# Editing a nanobody against a PepSY domain-containing protein

Target, a PepSY domain-containing protein from Thalassospira: MLKILAAVVALSTYGFLPTLASAEEVSCNAPKDQWQKPEALQTMLEAKGWKVKRIKTEDGCYEVYALDDKGERVETFFDPASLEAVNKKDGD

Starting nanobody, numbered sequentially along the chain: QVQLVESGGGVVQPGRSLRLSCAASGSTSSISIMGWYRQAPGKQRELVASITIRLGTTNYADSVKGRFTISRDNSKNTMYLQMNSLKPEDTAVYYCYALALTSSSSYEIEHEDYWGQGTQVTVSS

The two are predicted to dock like this:
């Protein structure tokens, strides 16, 4: 008389999906008629020494993929009306 | 499409100067940023200097500030890097770089990177 119970535990490691990241709760709610053009955001960031690779919309925000003034990759959200950063990774 | 061709590399003694040139051709009106990167043997490629096309805003690596100057000739789609007070640590392959607009809409912008083949700069006594 034998039991076959051992294999069940090892499979739980495959459920190690990326969980919710706290920083994933970024959203913006400015009406579209108040949005500045994405070129204005690019110009502002370039004045700070950033190289803007992409600006897209996500959850009512501009999401920017860029290199900062140190050449490091950054992914940062901006309010499209005020052009203020919403989720800044590195303090400055 | 954008093509970039560097020139002006060479061998010089410490303390001397070189001027690099990068000629851009093709869809040059789409270029938003130009710059220089360098790669020394066994090291990762690093930013040296960049310039924005519309505003002329410059950015420099700390290691070259006060010694290197990036500039652009609007009439010829040519970018320059004036390298003064060269040091052995400046020895590298220098690559011309451009960031060019590929698409834009009312709310989105996308760019693509372009690279030259590189020019060797060697600073040795």
């Amino acid at each position: 008389m034998l039991k076959i119970l051992a294999a069940v535990v090892a499979l739980s490691t495959y459920g190690f999906l990326p969980t919710l990241a706290s920083a994933e709760e970024v959203s913006c709610n400015a009406p579209k008629d108040q949005w500045q053009k994405p070129e204005a955001l690019q110009t502002m960031l370039e004045a700070k020494g950033w190289k803007v690779k992409r600006i897209k919309t996500e959850d009512g925000c501009y999401e920017v993929y860029a290199l900062d003034d140190k050449g490091e990759r950054v992914e940062t959200f901006f309010d499209p009306a005020s052009l203020e950063a919403v989720n800044k990774k590195d303090g400055d | 499409q954008v093509q970039l061709v560097e020139s002006g590399g060479g061998v010089v003694q410490p303390g001397r100067s070189l001027r690099l040139s990068c000629a851009a051709s093709g869809s040059t009106s789409s270029i938003s940023i130009m710059g220089w990167y360098r790669q020394a043997p066994g090291k990762q490629r690093e930013l040296v200097a960049s310039i924005t096309i519309r505003l002329g805003t410059t950015n420099y690596a700390d290691s070259v500030k006060g010694r290197f100057t990036i500039s652009r000739d609007n009439s010829k789609n040519t970018m320059y890097l004036q390298m003064n007070s060269l040091k052995p640590e400046d020895t590298a392959v220098y690559y011309c770089y451009a960031l060019a607009l590929t698409s834009s809409s009312s709310y989105e912008i996308e760019h693509e990177d372009y690279w030259g083949q590189g020019t060797q700069v060697t600073v040795s006594s």

All structures and binding outcomes described here are computed rather than measured.

## Step 1: R54->T

In the binder's CDR2, R54 hydrogen-bonds to target T43. What happens when it becomes the shorter, uncharged threonine?

Result: The edit is predicted to be neutral and is not kept. T54 makes no lasting contact with the target, which suggests that the bond to T43 contributes little.

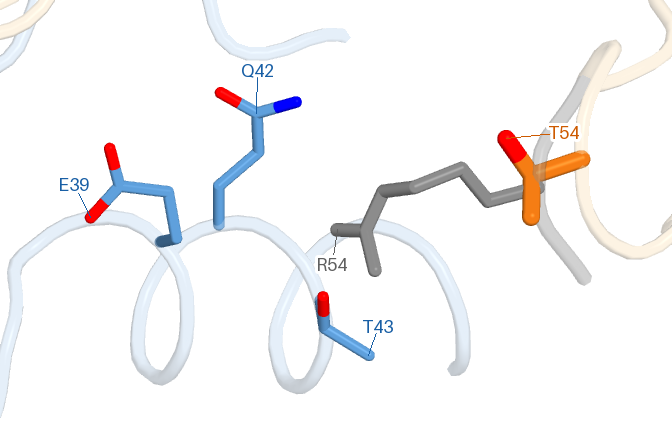
R54->T beside target E39, Q42 and T43, with the old side chain gray, the new one orange and target residues blue. In every panel, a dashed line is a polar contact in that particular model; a bond that most other predictions lack is treated as absent in the text.

## Step 2: Y97->R

Y97, in the binder's CDR3, only brushes target K51 and K53. How does arginine fare here?

Result: The calculation strongly disfavors it and finds no reliable bound arrangement. Repulsion between arginine and the nearby lysines is a plausible cause.

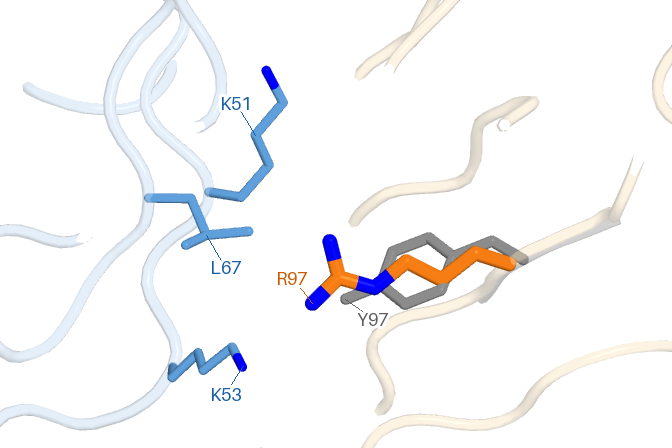
Y97->R with target K51, K53 and L67.

## Step 3: Y107->R/H111->Y

In CDR3, Y107 rests against target K32 and W35. H111 lies against target K53, pairs with it backbone to backbone, and hydrogen-bonds through its side chain to the V52 and K53 backbone. What does replacing both do?

Result: The pair is predicted to impair binding severely. No dependable complex emerges, so contacts cannot show which edit is responsible.

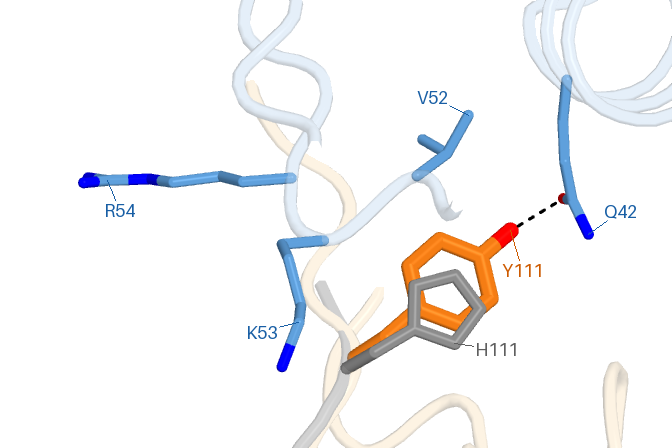
H111->Y with target Q42, V52, K53 and R54.

## Step 4: R54->Y/D113->W

Binder R54 hydrogen-bonds to target T43, and D113 in CDR3 forms a salt bridge with target K53. What if both become aromatic?

Result: This is predicted to diminish binding, and the binder's placement becomes uncertain. Tryptophan cannot form the salt bridge, which may matter, but neither edit is tested alone.

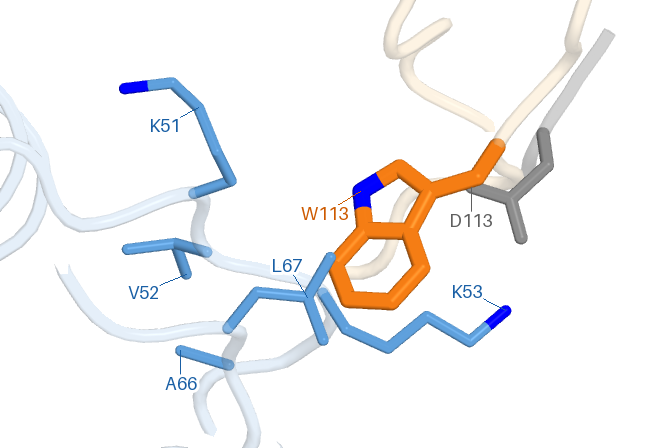
D113->W with target K51, V52, K53, A66 and L67.

## Step 5: T28->I/S106->G

T28 in CDR1 has no persistent target contact, while S106 in CDR3 grazes target P38 and Y62. How do isoleucine and glycine compare?

Result: The pair is predicted to improve binding, and both edits are carried forward. I28 still lacks a stable contact and G106 grazes P38, but binder Y107 now meets target Y62. Glycine's flexibility may help its neighbor settle, although the credit cannot be divided between the edits.

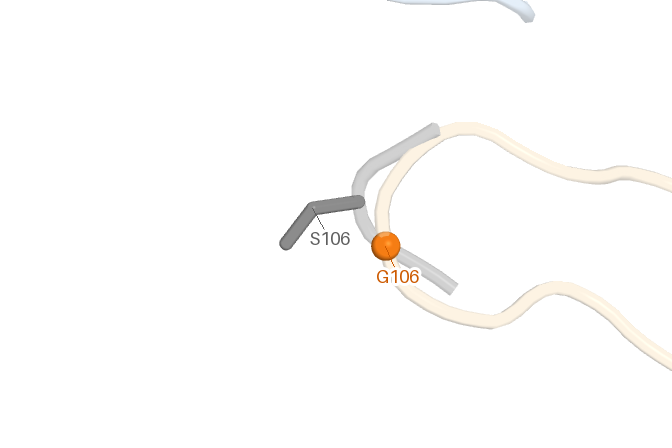
S106->G, with no target residue near enough to draw.

## Step 6: Y107->F/H111->F

Binder Y107 sits against target K32, W35 and Y62. H111 touches target K53 and hydrogen-bonds to the V52 and K53 backbone. What does phenylalanine at both positions do?

Result: The calculation favors the pair, giving a new best design so far. F107 keeps the same partners. F111 gives up histidine's side-chain hydrogen bonds but retains the backbone pairing and lies against target Q42 and K53.

Elsewhere, binder S50 and S104 lose hydrogen bonds to target K51 and E39, respectively, and I109 leaves E39. Nonpolar packing may outweigh these losses, though neither edit is isolated.

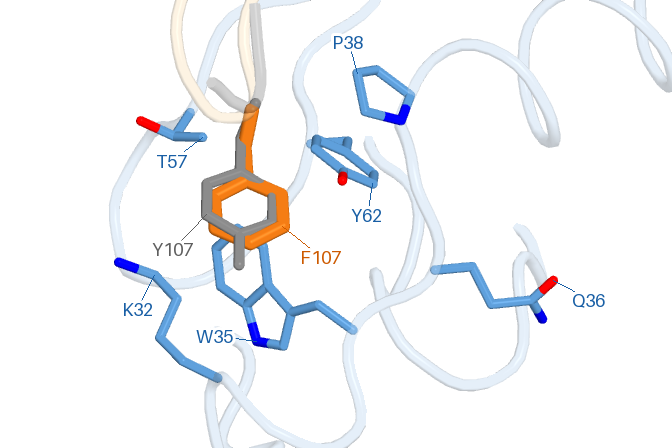
Y107->F with target K32, W35, Q36, P38, T57 and Y62.

## Step 7: L99->I/F111->Y

L99 in CDR3 leans on target K51 and K53, and F111 on target Q42 and K53. What follows from moving a branch in one and adding a hydroxyl to the other?

Result: Together the edits are predicted to be deleterious. I99 keeps its partners, Y111 adds a hydrogen bond to target Q42 and contact with V52, and further contacts appear elsewhere. These gains do not explain the decline.

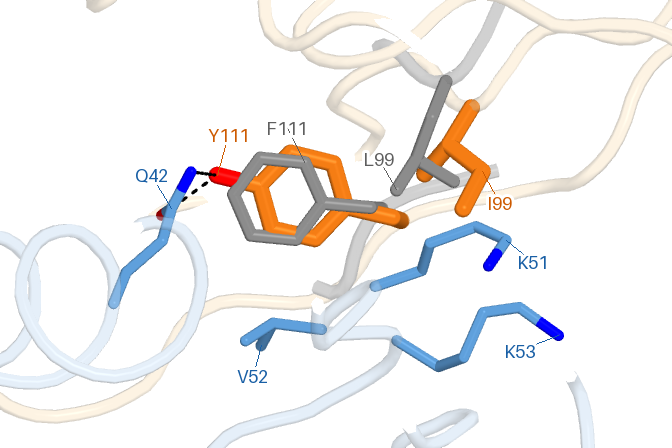
L99->I/F111->Y with target Q42, K51, V52 and K53.

## Step 8: L55->H

L55 in CDR2 makes only glancing contact with target T43, on a helix. How does histidine compare?

Result: It is predicted to impair binding. H55 sits more fully against T43, so lost contact is not the explanation. Partly burying a polar ring may cost more than it returns.

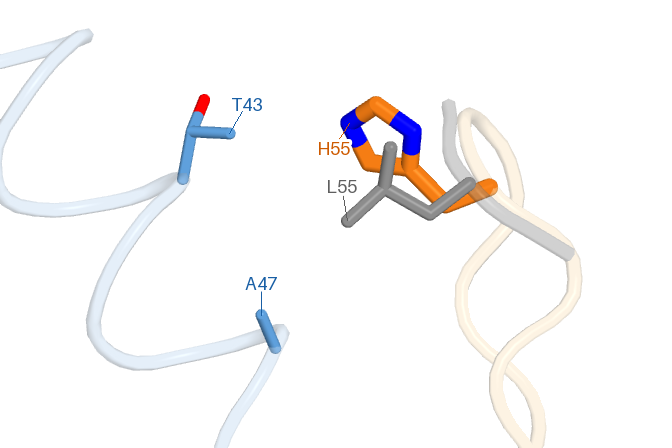
L55->H with target T43 and A47.

## Step 9: E108->Q

E108 in CDR3 lies along target K56 and hydrogen-bonds to both the backbone and side chain of T57. What does an uncharged side chain of similar shape do?

Result: Glutamine is disfavored by the calculation. Q108 retains K56 and the T57 side chain but loses the bond to the T57 backbone. That loss, with weaker attraction to K56, probably outweighs new contacts from binder L47 and N59.

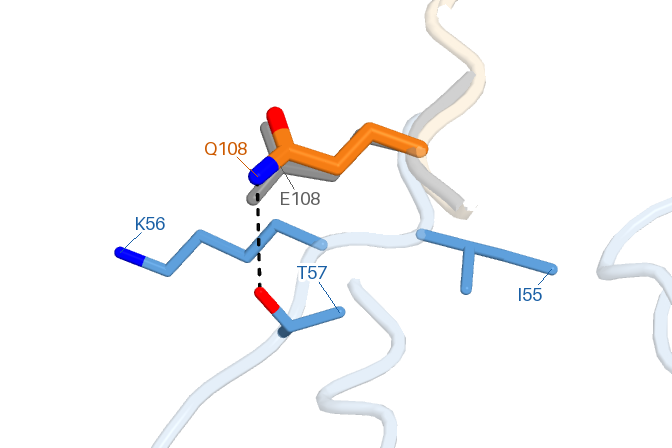
E108->Q with target I55, K56 and T57.

## Step 10: F107->D/E108->S

Binder F107 nestles against target K32, W35 and Y62, while E108 engages K56 and T57. What happens with two short polar residues instead?

Result: They are predicted to diminish binding sharply. D107 makes only a backbone hydrogen bond to target T57, and S108 touches only K56. Binder Y37 gains a bond to target K51, apparently too little to replace the aromatic packing and glutamate's hydrogen bonds.

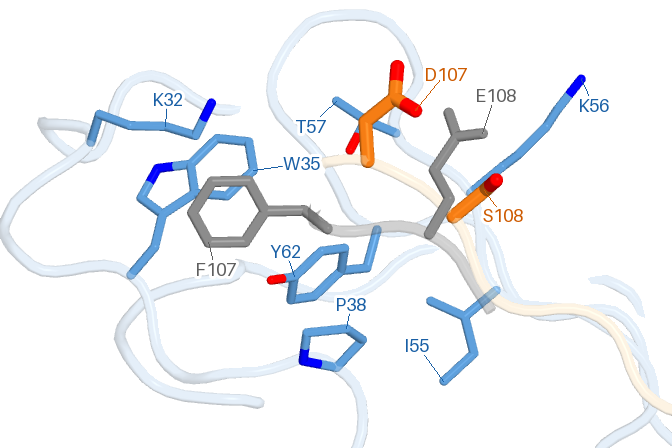
F107->D/E108->S with target K32, W35, K56, T57 and Y62 among the residues drawn.

## Step 11: E108->L

Binder E108 combines packing against target K56 with hydrogen bonds to T57. How does nonpolar leucine fare?

Result: The edit is predicted to be strongly deleterious. L108 contacts target R54 and K56 but has no bond to T57. Since glutamine keeps part of that bonding and costs less, the T57 hydrogen bonds appear important.

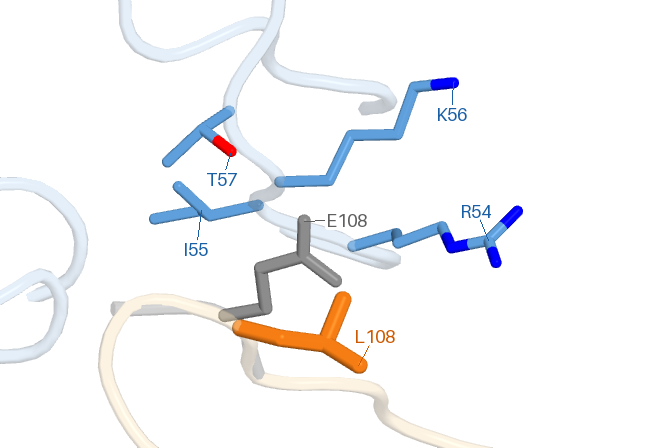
E108->L with target R54, I55, K56 and T57.

## Step 12: L99->Y/E108->P

Binder L99 touches target K51 and K53, and E108 holds K56 and T57. What do tyrosine and proline bring?

Result: The calculation heavily disfavors them. Y99 touches target K51 and V52 and bonds to the V52 backbone, while P108 keeps only K56. Binder F107 shifts from target K32 and W35 toward P38 and I55, and D113 loses its salt bridge. Although binder Y97 gains a bond to K51, either edit may be pushing CDR3 out of place.

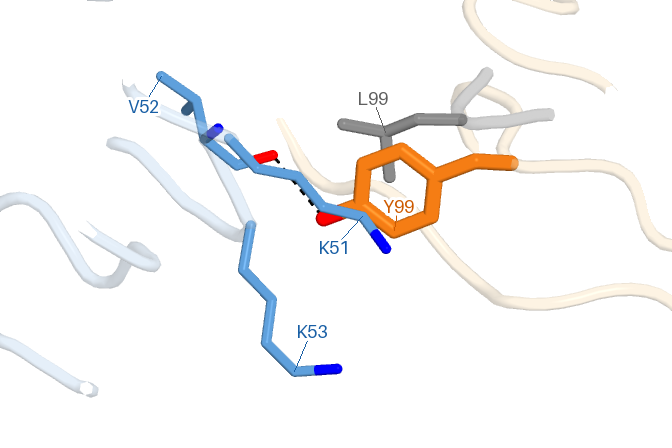
L99->Y with target K51, V52 and K53.

## Step 13: I33->Q/E110->R

I33 in CDR1 contacts target E46 and K51, and E110 in CDR3 rests on target R54. What comes of making the first polar and reversing the second's charge?

Result: Predicted binding is about unchanged, and the edits are not kept. Q33 hydrogen-bonds to the backbone of target W50, while R110 puts a positive charge near target R54. The effects may cancel, or both may be small.

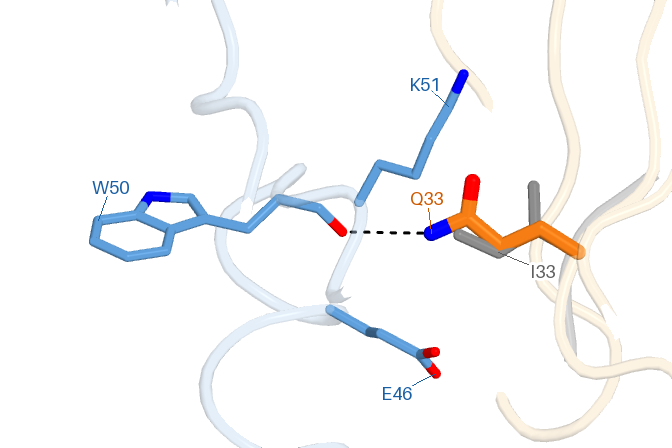
I33->Q with target E46, W50 and K51.

## Step 14: Y97->H/I109->T

Binder Y97 skims target K51 and K53. I109 in CDR3 fits against target P38, Q42 and I55 and pairs with the I55 backbone. What do histidine and threonine do here?

Result: The combination is predicted to impair binding. H97 has no consistent contact, and T109 keeps the backbone pairing but packs only against P38. Reduced nonpolar packing at 109 is a likely factor, though H97 may contribute.

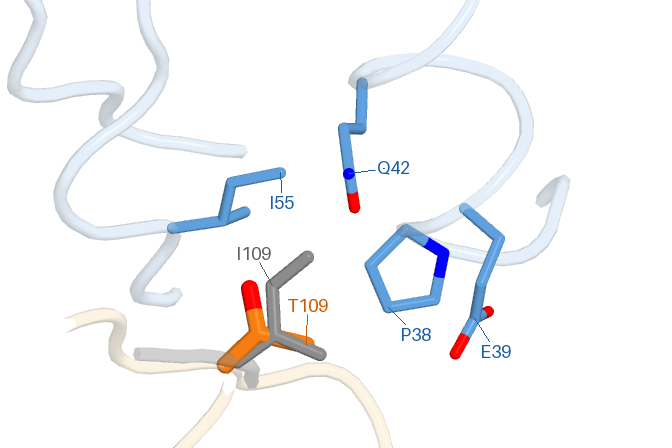
I109->T with target P38, E39, Q42 and I55.

## Step 15: T52->V

T52 in CDR2 just reaches target E46, on a helix. What if its hydroxyl becomes a methyl group?

Result: This is predicted to boost binding, and the edit joins the best design so far. Binder V52 and L55 both settle against E46. Valine probably suits the hydrocarbon part of that glutamate better than threonine does.

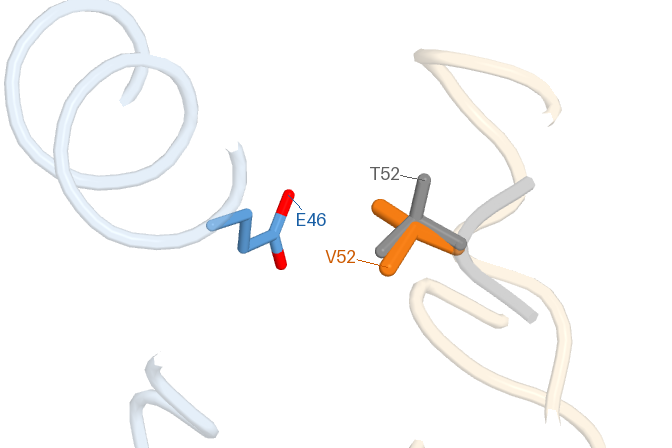
T52->V with target E46.

## Step 16: V52->H/S104->Y

Binder V52 rests on target E46, and S104 in CDR3 lightly touches target E39. How do larger rings that can hydrogen-bond fare?

Result: They are predicted to diminish binding greatly. H52 touches and bonds to E46, and Y104 does likewise with E39 while also reaching target P38. Binder I109 gains target Q42, but F111 loses target V52. These contacts do not readily explain so large a drop.

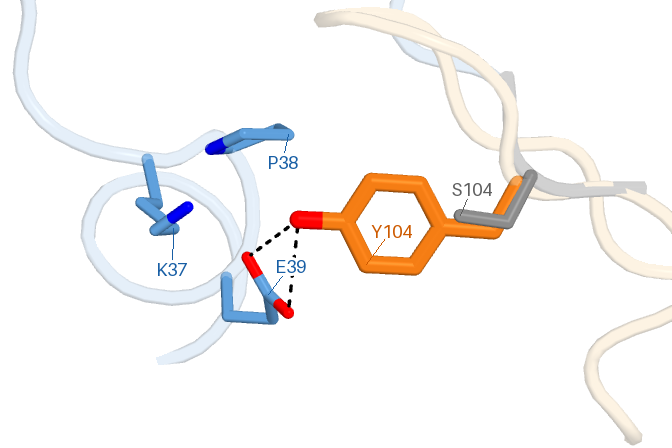
S104->Y with target K37, P38 and E39.

## The final design and what the target wants

The overall best design comes from step 15 and carries T28->I/T52->V/S106->G/Y107->F/H111->F. It is predicted to bind far better than the starting nanobody, and its interface is modelled with confidence.

Final sequence: QVQLVESGGGVVQPGRSLRLSCAASGSISSISIMGWYRQAPGKQRELVASIVIRLGTTNYADSVKGRFTISRDNSKNTMYLQMNSLKPEDTAVYYCYALALTSSSGFEIEFEDYWGQGTQVTVSS

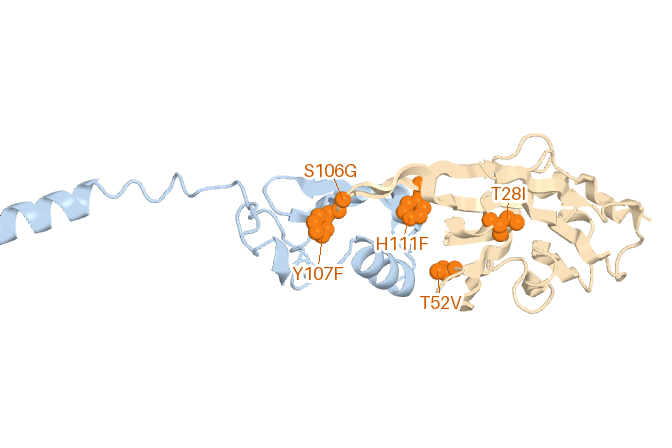
The whole final complex, with the target pale blue, the binder pale orange and side chains that differ from the start as orange spheres.

The predictions favor a CDR3 that runs along the target strand from K51 to T57, with binder positions 109 and 111 paired to the backbones of I55 and K53. They favor an aromatic ring at 107 against target K32, W35 and Y62, and glutamate at 108 to hydrogen-bond with T57. Nonpolar I109 suits target P38 and I55, and F111 suits Q42, V52 and K53. Of these preferences, only E108 rests on single edits.

Around this core, the favored design meets target K51 and K53 with packing from L99, hydrogen bonds from Y37 and Y97, and a salt bridge from D113. In CDR2, nonpolar V52 and L55 are preferred against the target helix near E46, while binder R54 appears replaceable by threonine.

The predictions argue against arginine at 97, histidine at 55 and replacing E108. Combinations that remove the ring at 107, shrink I109 or replace D113 also fare poorly. Extra hydrogen bonds alone are an unreliable guide, since several designs gain them and are still predicted to bind less well.